Researcher: How does a nanobody grip a surface where greasy methionine, phenylalanine and leucine side chains lie among glutamates and exposed backbone? That is the problem at this site on a putative zinc ribbon domain-containing protein from Methanococcoides.

The target sequence is: MDMKEFEGMVFCQSCGMPLGKDEDFGTNADGIKNDEYCLYCYQTGKFTQPDITLEEMIEQTSKAIDKEGVMSLEEAKELSQQNIPKLKRWK

The starting nanobody is: QVQLQESGGGLVQAGGSLRLSCAASGYTLSKFAVGWYRQAPGKEREFVAAIDTGGNTYYADSVKGRFTISRDNAKNTVYLQMNSLKPEDTAVYYCAAFVESYRGLGYWGQGTQVTVSS

In silico complex, binder last:
């Protein structure tokens, strides 16, 4: 990992994905980088999944972490349940 | 319940040493990158030191050579050894554990006060 990933850590306010490189950020309606959301969650000024519920986002993120093999699905779900509701999109 | 708890803070004279501990309960800390952050009154929280899941360590310039981060997976604990303490190191110290691929998802401790007197 790079030290910048720890210092000014910026992450998607929808799913928690880190925002380090310009290509990780989503885009506003005018095509300019959005500073709060990632490319998977936010494109051209709109959420890519506008009707997804909080619980569905928690489940989706948990499955992504589980697929990486870092922790069990149960552990990933606990982590996501603790964190996703605190992100700006879900307040 | 899943928790991350700091300990080892206190009052120390300039030039002294403290060792902070960051212990996890309810999950395996070795699966997470762990960072120490600090916040002095009226200031923004700043990065101090981190250790990733591969054991690589990272330090802010202001603490390099004085602070050492380490991980003891058997005790589910991360330590911050702070030597040659200065009054400028006075702050509340927080540990945080993050999933490396989803660093917006993690656990934060409640903080431990470190006060360095001149």
């Amino acid at each position: 990992m790079d030290m910048k990933e720890f210092e000014g850590m910026v992450f998607c306010q929808s799913c928690g994905m880190p925002l380090g490189k310009d290509e990780d950020f989503g885009t506003n309606a005018d095509g300019i980088k959005n500073d709060e959301y990632c490319l998977y969650c936010y494109q051209t000024g709109k959420f890519t999944q506008p009707d997804i519920t909080l619980e569905e986002m928690i489940e989706q993120t948990s499955k992504a972490i589980d697929k990486e093999g870092v922790m069990s699905l149960e552990e990933a779900k606990e982590l996501s349940q603790q964190n996703i509701p605190k992100l700006k999109r879900w307040k | 319940q899943v928790q991350l708890q700091e300990s080892g803070g206190g009052l120390v004279q300039a030039g002294g040493s403290l060792r902070l501990s960051c212990a996890a309960s309810g999950y395996t800390l070795s699966k997470f990158a762990v960072g120490w952050y600090r916040q002095a009154p009226g200031k923004e929280r700043e990065f101090v030191a981190a250790i990733d899941t591969g054991g690589n360590t990272y330090y802010a310039d202001s603490v390099k050579g004085r602070f050492t981060i380490s991980r003891d997976n058997a005790k589910n604990t991360v330590y911050l050894q702070m030597n040659s303490l200065k009054p400028e190191d006075t702050a509340v110290y927080y540990c945080a554990a993050f999933v490396e691929s989803y660093r917006g998802l993690g656990y934060w401790g409640q903080g431990t006060q470190v006060t360095v007197s001149s």

Modeller: It has to cover nonpolar surface without leaving polar groups buried and unpaired. Every structure and outcome here is a computed view of the interface, and none is a laboratory measurement. Each mutant is built on, and compared with, the baseline, meaning the best design so far. Substitutions are always in the binder.

Researcher: What does Phe32Asn + Ala50Phe do? In CDR1, Phe32 rests against target Met71 and Leu79; in CDR2, Ala50 meets target Phe6.

Modeller: Predicted affinity falls sharply, and the starting design remains the baseline. No reliable binding arrangement emerges. Lost nonpolar contact or crowding at target Phe6 could be responsible.

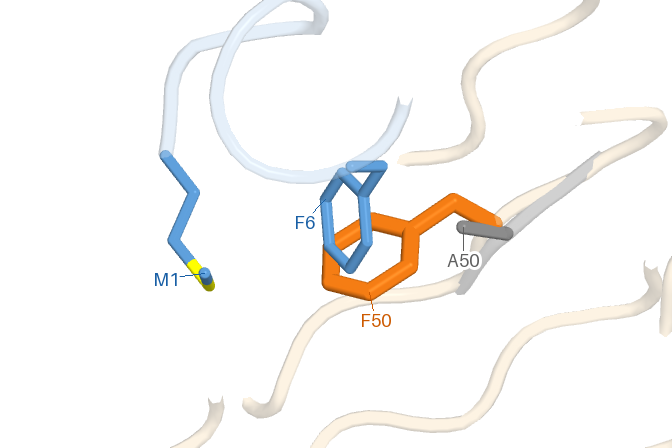
Ala50Phe overlaid on the baseline pose near target Met1 and Phe6, with the old side chain gray, the new one orange and target residues blue. Throughout, dashed lines are the polar contacts of just the one model drawn; only those that persist from model to model count as bonds in the text.

Researcher: And Phe32Trp + Asp52Pro + Arg103Tyr? Phe32 touches target Met71 and Leu79, and CDR2's Asp52 touches target Met1. CDR3's Arg103 lies against target Met1, Glu5 and Pro18, forming a salt bridge with the glutamate.

Modeller: Predicted binding is essentially unchanged, so none is kept. Trp32 retains the old partners and Pro52 meets target Phe6. Tyr103 contacts target Glu5, Phe6, Met9 and Pro18 and hydrogen-bonds to the Glu5 and Gly16 backbones. These gains may offset the lost salt bridges, Arg103's and one from binder Lys31 to target Glu75.

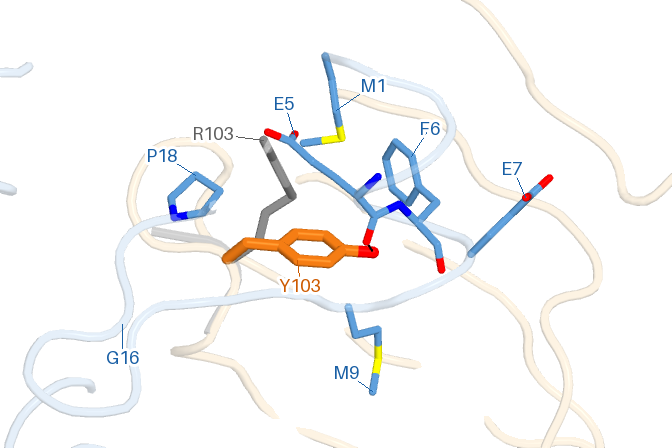
Arg103Tyr among target Glu5, Phe6, Met9, Gly16 and Pro18.

Researcher: Val99 in CDR3 touches target Leu79. What about Val99Trp?

Modeller: The calculation has no real preference, and valine stays. Tryptophan also reaches target Ile65, Val70 and Met71 and hydrogen-bonds to Glu68, so the contacts alone don't explain the tie.

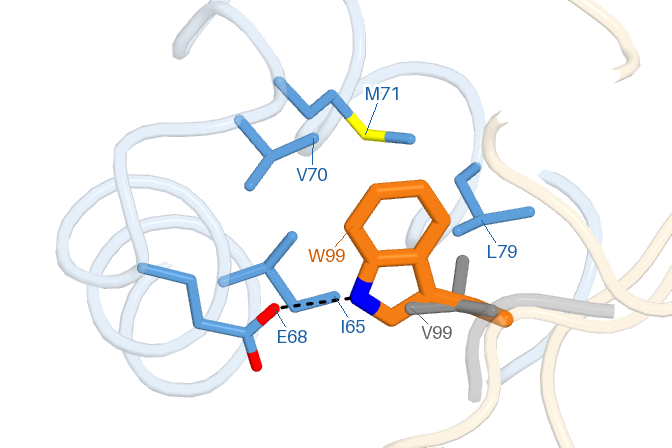
Val99Trp with target Ile65, Glu68, Val70, Met71 and Leu79.

Researcher: Take Glu100Trp + Arg103Tyr. Both original CDR3 residues touch target Met1, and the arginine also meets target Glu5 and Pro18.

Modeller: The pair is disfavored by the calculation, and its placement is uncertain. Tyr103 appears tolerable in the earlier combination, which casts suspicion on the bulky Trp100 without isolating it.

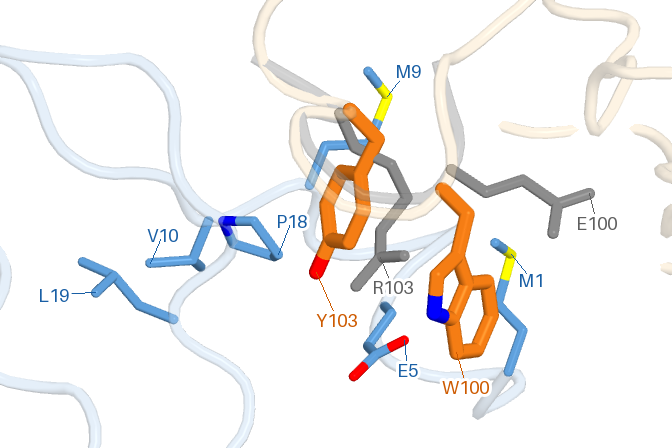
Glu100Trp + Arg103Tyr near target Met1, Glu5, Met9 and Pro18.

Researcher: How does Tyr102Trp fare? This CDR3 tyrosine sits against target Met17, Thr61, Ala64 and Ile65.

Modeller: Predicted affinity holds about level, so tyrosine remains. Tryptophan keeps those partners and hydrogen-bonds to the backbone of target Cys15 and Gly16, but binder Phe32 and Val99 lose target Leu79. Gains and losses may cancel.

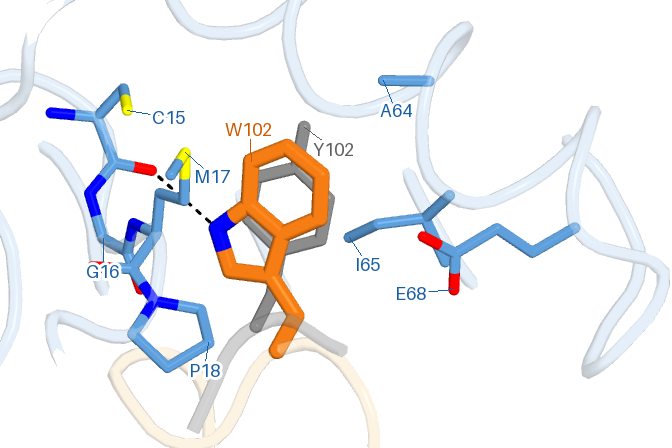
Tyr102Trp beside target Cys15, Gly16, Met17, Ala64 and Ile65.

Researcher: What of Gly104Leu + Gly106Ser + Tyr107Val, all in CDR3? The glycine backbones hydrogen-bond to target Gly16 and Asn83 respectively, and Tyr107 leans on target Leu79.

Modeller: This mutant is expected to reduce affinity and has no dependable pose. Leucine may crowd a close backbone approach, or valine may cover target Leu79 poorly.

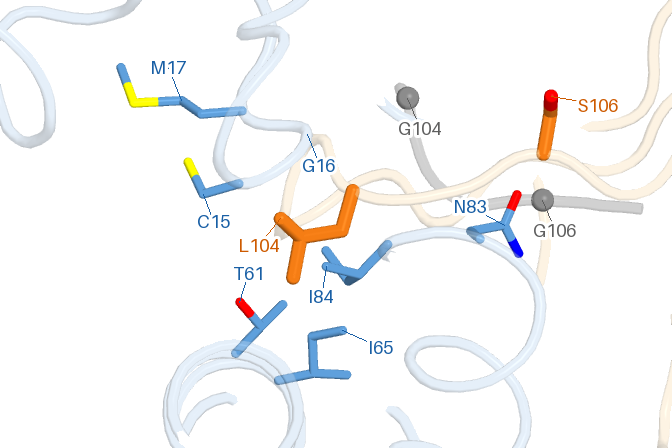
Gly104Leu + Gly106Ser overlaid on the baseline pose near target Gly16, Ile65, Asn83 and Ile84.

Researcher: And Asp52Ile + Glu100Asp + Gly104Phe? Both acidic residues touch target Met1, while Gly104 pairs with the backbone of target Gly16.

Modeller: Predicted binding is greatly reduced, and the new contacts cannot be assigned. A ring may not fit where glycine sits, although the other substitutions could contribute.

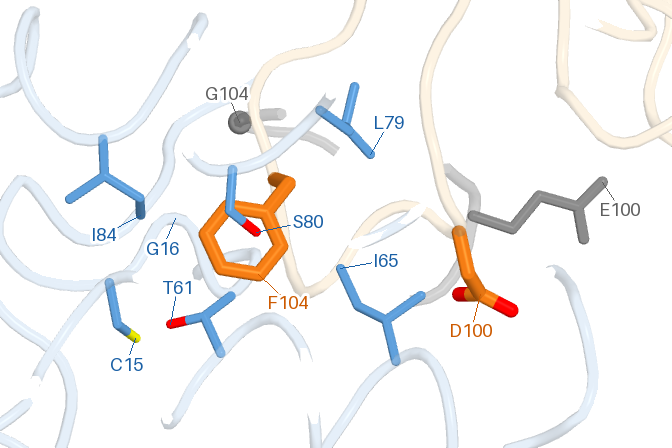
Glu100Asp + Gly104Phe superimposed on the baseline pose, with target Cys15, Gly16, Ile65 and Ile84.

Researcher: What about Arg103Leu alone? It replaces the arginine that contacts target Met1 and Pro18 and pairs with Glu5's charge.

Modeller: Predicted affinity rises, making this the new baseline. Leu103 keeps those neighbors without the salt bridge, and its backbone hydrogen-bonds to target Gly16. Binder Tyr102 gains target Cys15 and Gly16, although binder Lys31 loses its salt bridge and Phe32 and Val99 leave target Leu79. A compact nonpolar side chain may seat the loop better, and exposed salt bridges often contribute little.

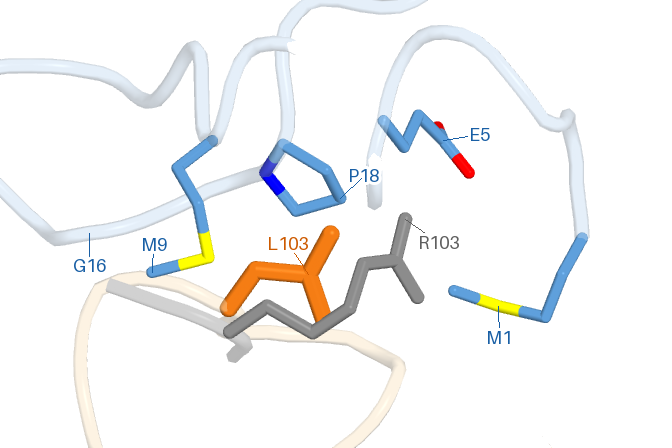
Arg103Leu with target Met1, Glu5, Met9, Gly16 and Pro18.

Researcher: Binder Phe32 now rests on target Met71. What happens with Phe32Gly?

Modeller: The calculation disfavors it. Glycine makes no lasting target contact, and regaining the salt bridge from binder Lys31 to target Glu75 does not compensate. The loop probably loses nonpolar support or becomes too flexible.

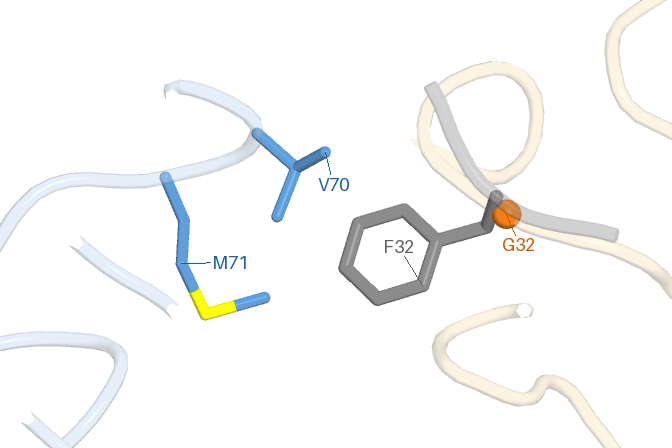
Phe32Gly beside target Val70 and Met71.

Researcher: And Gly26Met, at a CDR1 position that only grazes target Glu75?

Modeller: Predicted binding is about unchanged, so glycine stays. Methionine finds no consistent partner, presumably because it lies at the edge of the interface.

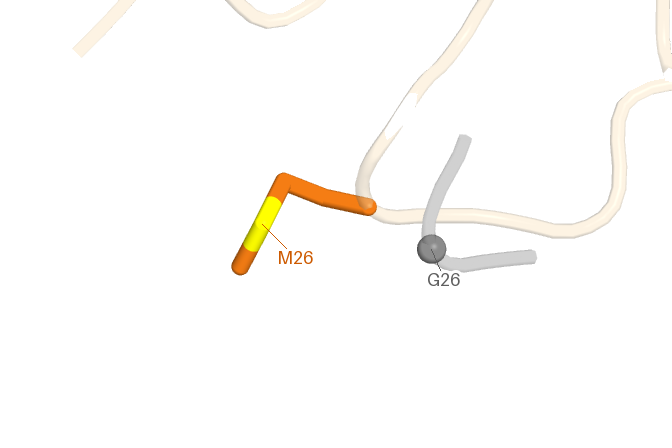
Gly26Met, with no target residue close enough to draw.

Researcher: Consider Lys31Tyr + Glu100Trp + Gly106Met. CDR1's Lys31 touches target Val70, Glu100 touches target Met1, and Gly106's backbone bonds to target Asn83.

Modeller: Predicted affinity falls steeply, with no trustworthy geometry to inspect. Trp100 again appears in a disfavored mutant, but added bulk at any of these positions could be the cause.

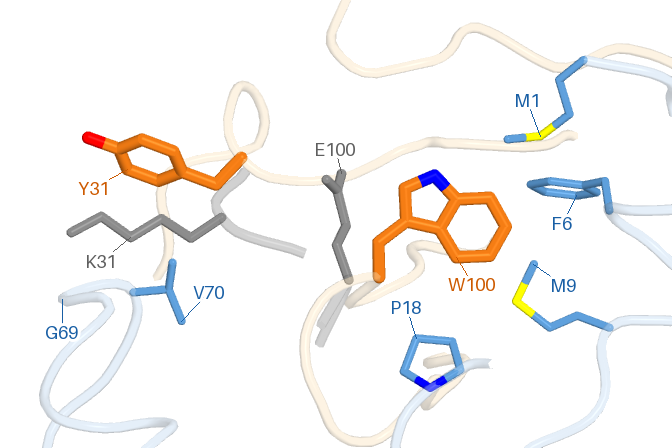
Lys31Tyr + Glu100Trp with target Met1, Phe6, Gly69 and Val70.

Researcher: What about Tyr58Arg + Gly104Tyr? CDR2's Tyr58 covers target Met1, Met3 and Phe6 and hydrogen-bonds to the Met1 backbone. Gly104 bonds to target Gly16.

Modeller: The pair is strongly disfavored by the calculation and cannot be placed reliably. That fits crowding at binder position 104, though removing the Tyr58 ring may also matter.

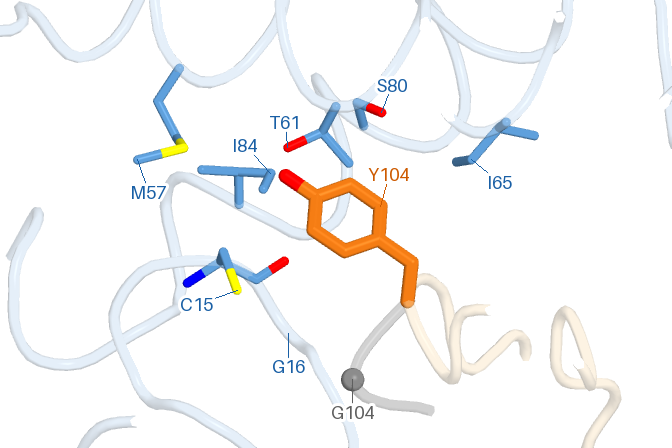
Gly104Tyr overlaid on the baseline pose among target Cys15, Gly16, Thr61, Ile65 and Ile84.

Researcher: Back at the binder ring that touches target Met71, what does Phe32Leu do?

Modeller: It is expected to enhance affinity and joins the baseline. Leucine only brushes target Val70 and Met71, but binder Tyr27 now hydrogen-bonds to that valine's backbone and rests on the methionine. Leucine may let its neighbors settle while providing support that glycine cannot.

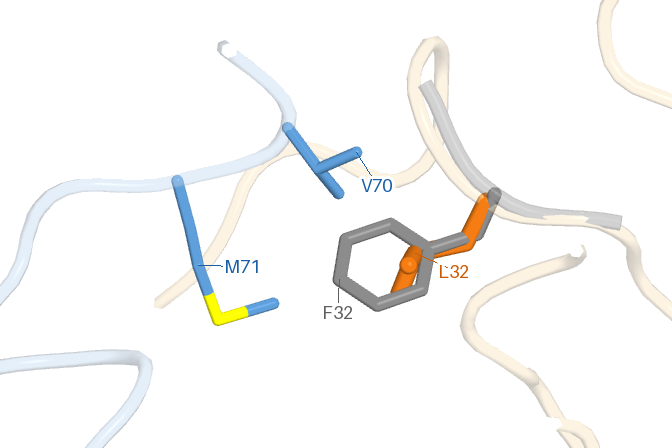
Phe32Leu beside target Val70 and Met71.

Researcher: And Tyr58His + Gly104Ala? Tyr58 still engages target Met1, Met3 and Phe6, and Gly104 still bonds to target Gly16.

Modeller: Predicted binding is improved, and both are carried forward. His58 contacts target Met3 and Lys4 and hydrogen-bonds to Glu7. Ala104 preserves the backbone bond while nestling against target Phe11 and Gly16. A methyl group may fill a space too tight for larger side chains, but neither substitution can be credited alone.

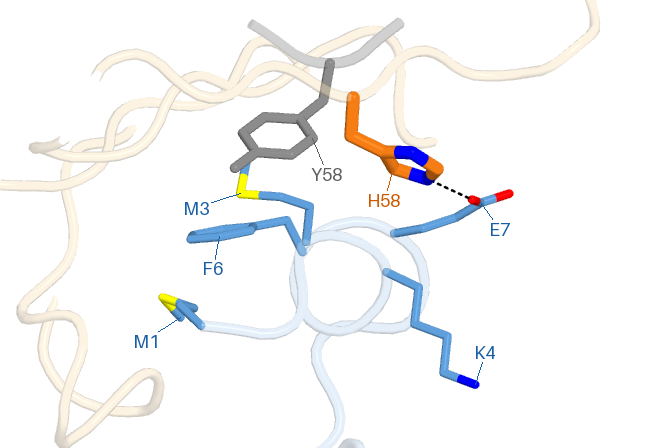
Tyr58His with target Met1, Met3, Lys4, Phe6 and Glu7.

Researcher: How about Ala50Leu + Asp52Pro + Gly106Ala? Ala50 meets target Phe6, Asp52 now meets target Met3, and Gly106 now only skims target Leu79 and Asn83.

Modeller: This mutant is favored by the calculation and becomes the baseline. Leu50 lies against target Phe6, Pro52 has no persistent target contact, and Ala106 keeps glycine's light touch. Binder framework Trp108 gains target Met9, while binder Tyr27 loses its recent contacts and Phe47 leaves target Phe6. Leucine may cover that ring better, or proline may stiffen CDR2; their shares are unresolved.

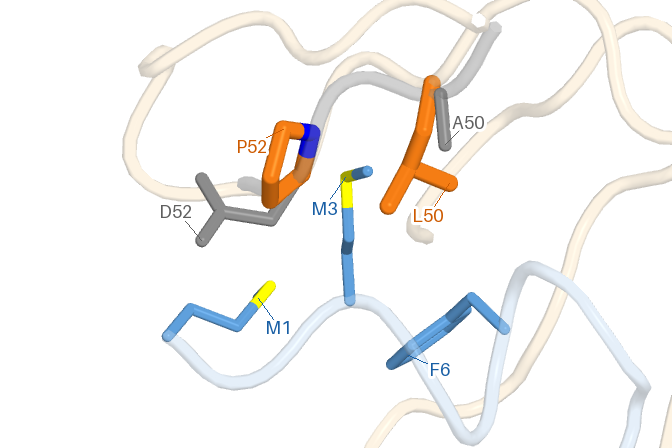
Ala50Leu + Asp52Pro near target Met1, Met3 and Phe6.

Researcher: What of Leu32Tyr + Ala104Glu + Leu105Asp? Leu32 brushes target Val70 and Met71, Ala104 sits on target Phe11 and Gly16, and CDR3's Leu105 contacts target Leu79, Ser80 and Ile84.

Modeller: Predicted binding is reduced by a wide margin, leaving no credible pose. Pushing carboxylates into largely nonpolar surroundings is a likely cause, since they must shed water with little compensation.

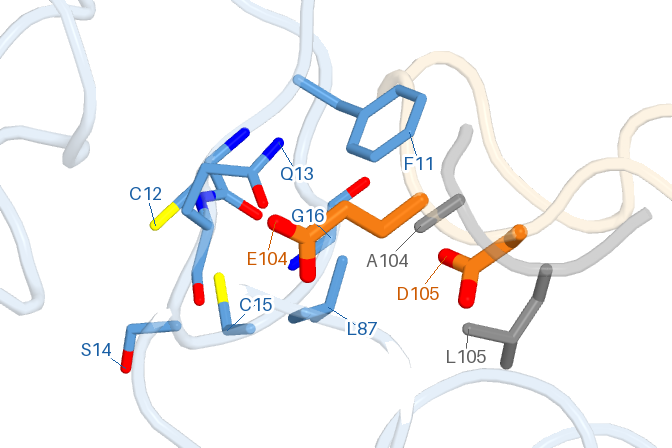
Ala104Glu + Leu105Asp superimposed on the baseline pose near target Phe11, Cys15, Gly16 and Leu87.

Researcher: And Leu32Phe + Ala106Trp? Both current residues make glancing contacts, Leu32 with target Val70 and Met71, Ala106 with target Leu79 and Asn83.

Modeller: Together they are expected to reduce affinity greatly, and the arrangement is uncertain. Phe32 is compatible with earlier baselines, so tryptophan's bulk is the stronger suspect, though giving up Leu32 probably costs something too.

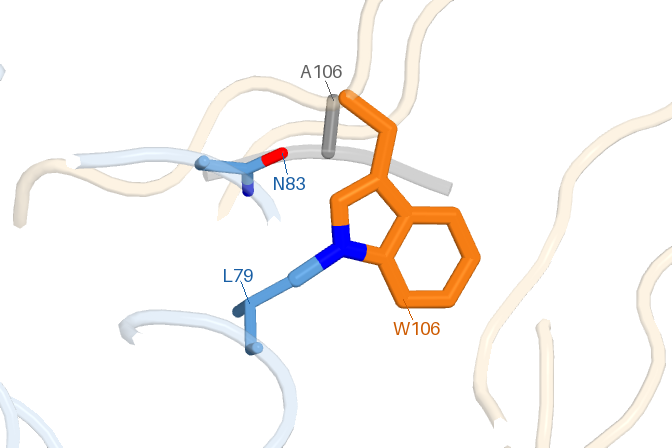
Ala106Trp beside target Leu79 and Asn83.

Researcher: Ser101 in CDR3 hydrogen-bonds to target Glu68. What does Ser101Asn do?

Modeller: Predicted affinity falls. Asparagine loses that bond and merely grazes target Gly16, Met17 and Pro18, while binder Tyr102 loses target Ala64. Serine's short hydroxyl seems better placed to meet the carboxylate.

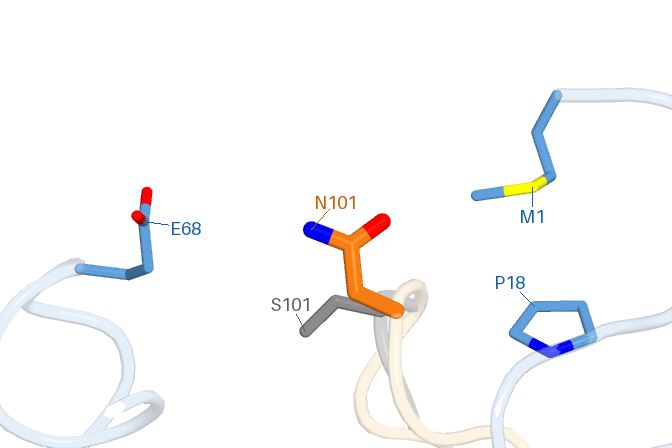
Ser101Asn with target Met1, Pro18 and Glu68.

Researcher: What about Leu103Phe? The leucine now contacts target Glu5, Phe6, Met9, Phe11 and Pro18, with its backbone bonded to Gly16.

Modeller: It is disfavored by the calculation, so leucine stays. Phenylalanine loses target Glu5 but keeps the rest. That small difference hardly explains the result; perhaps a flat ring fits less snugly than a branched chain.

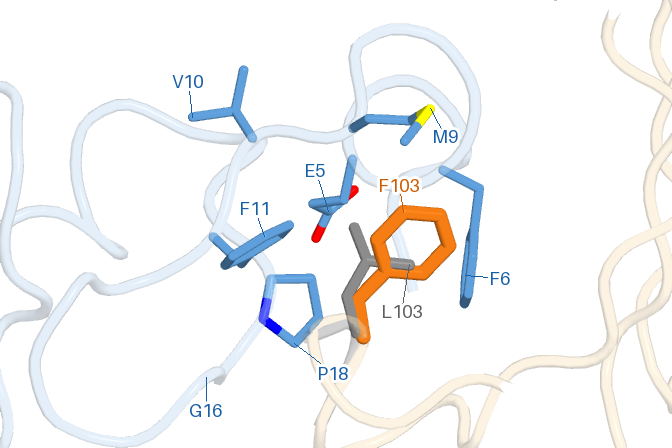
Leu103Phe among target Glu5, Phe6, Met9, Phe11, Gly16 and Pro18.

Researcher: Which design comes out best overall?

Modeller: The one carrying Phe32Leu + Ala50Leu + Asp52Pro + Tyr58His + Arg103Leu + Gly104Ala + Gly106Ala. Its predicted binding is greatly improved over the start, and its interface is modelled with confidence.

Its sequence is: QVQLQESGGGLVQAGGSLRLSCAASGYTLSKLAVGWYRQAPGKEREFVALIPTGGNTHYADSVKGRFTISRDNAKNTVYLQMNSLKPEDTAVYYCAAFVESYLALAYWGQGTQVTVSS

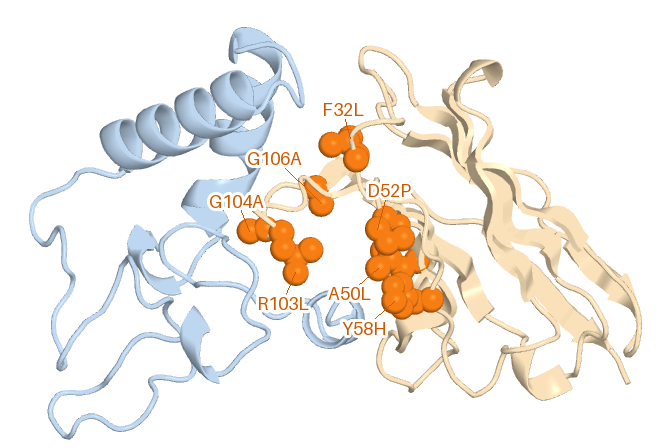
The whole final complex, with the target pale blue, the binder pale orange and side chains that differ from the start as orange spheres.

Researcher: What does this target want from a binder, then?

Modeller: The predictions favor a largely nonpolar CDR3 held by well-placed hydrogen bonds. Binder Leu103 and Ala104 pair with the backbone of target Gly16 and cover the patch around Phe11. An aromatic residue at binder position 102 meets the target helix bearing Thr61 and Ile65, binder Leu105 and Tyr107 cover target Leu79, and binder Ser101 offers a hydroxyl to target Glu68.

Target Phe6 is another focus, surrounded by binder Ala33, Leu50, Phe98 and Glu100, with framework Tyr37 bonding to its backbone. Elsewhere in the binder, leucine is favored at 32, while Leu50, Pro52, His58, Ala104 and Ala106 are supported only in combination.

The predictions argue against glycine at binder position 32, asparagine at 101 and phenylalanine in place of Leu103. With less certainty, because those substitutions come in groups, they also discourage tryptophan at 100, bulk at 104 or 106, and negative charge at 104 or 105. Overall, they favor side chains sized to the available space over ones that simply touch more of the target.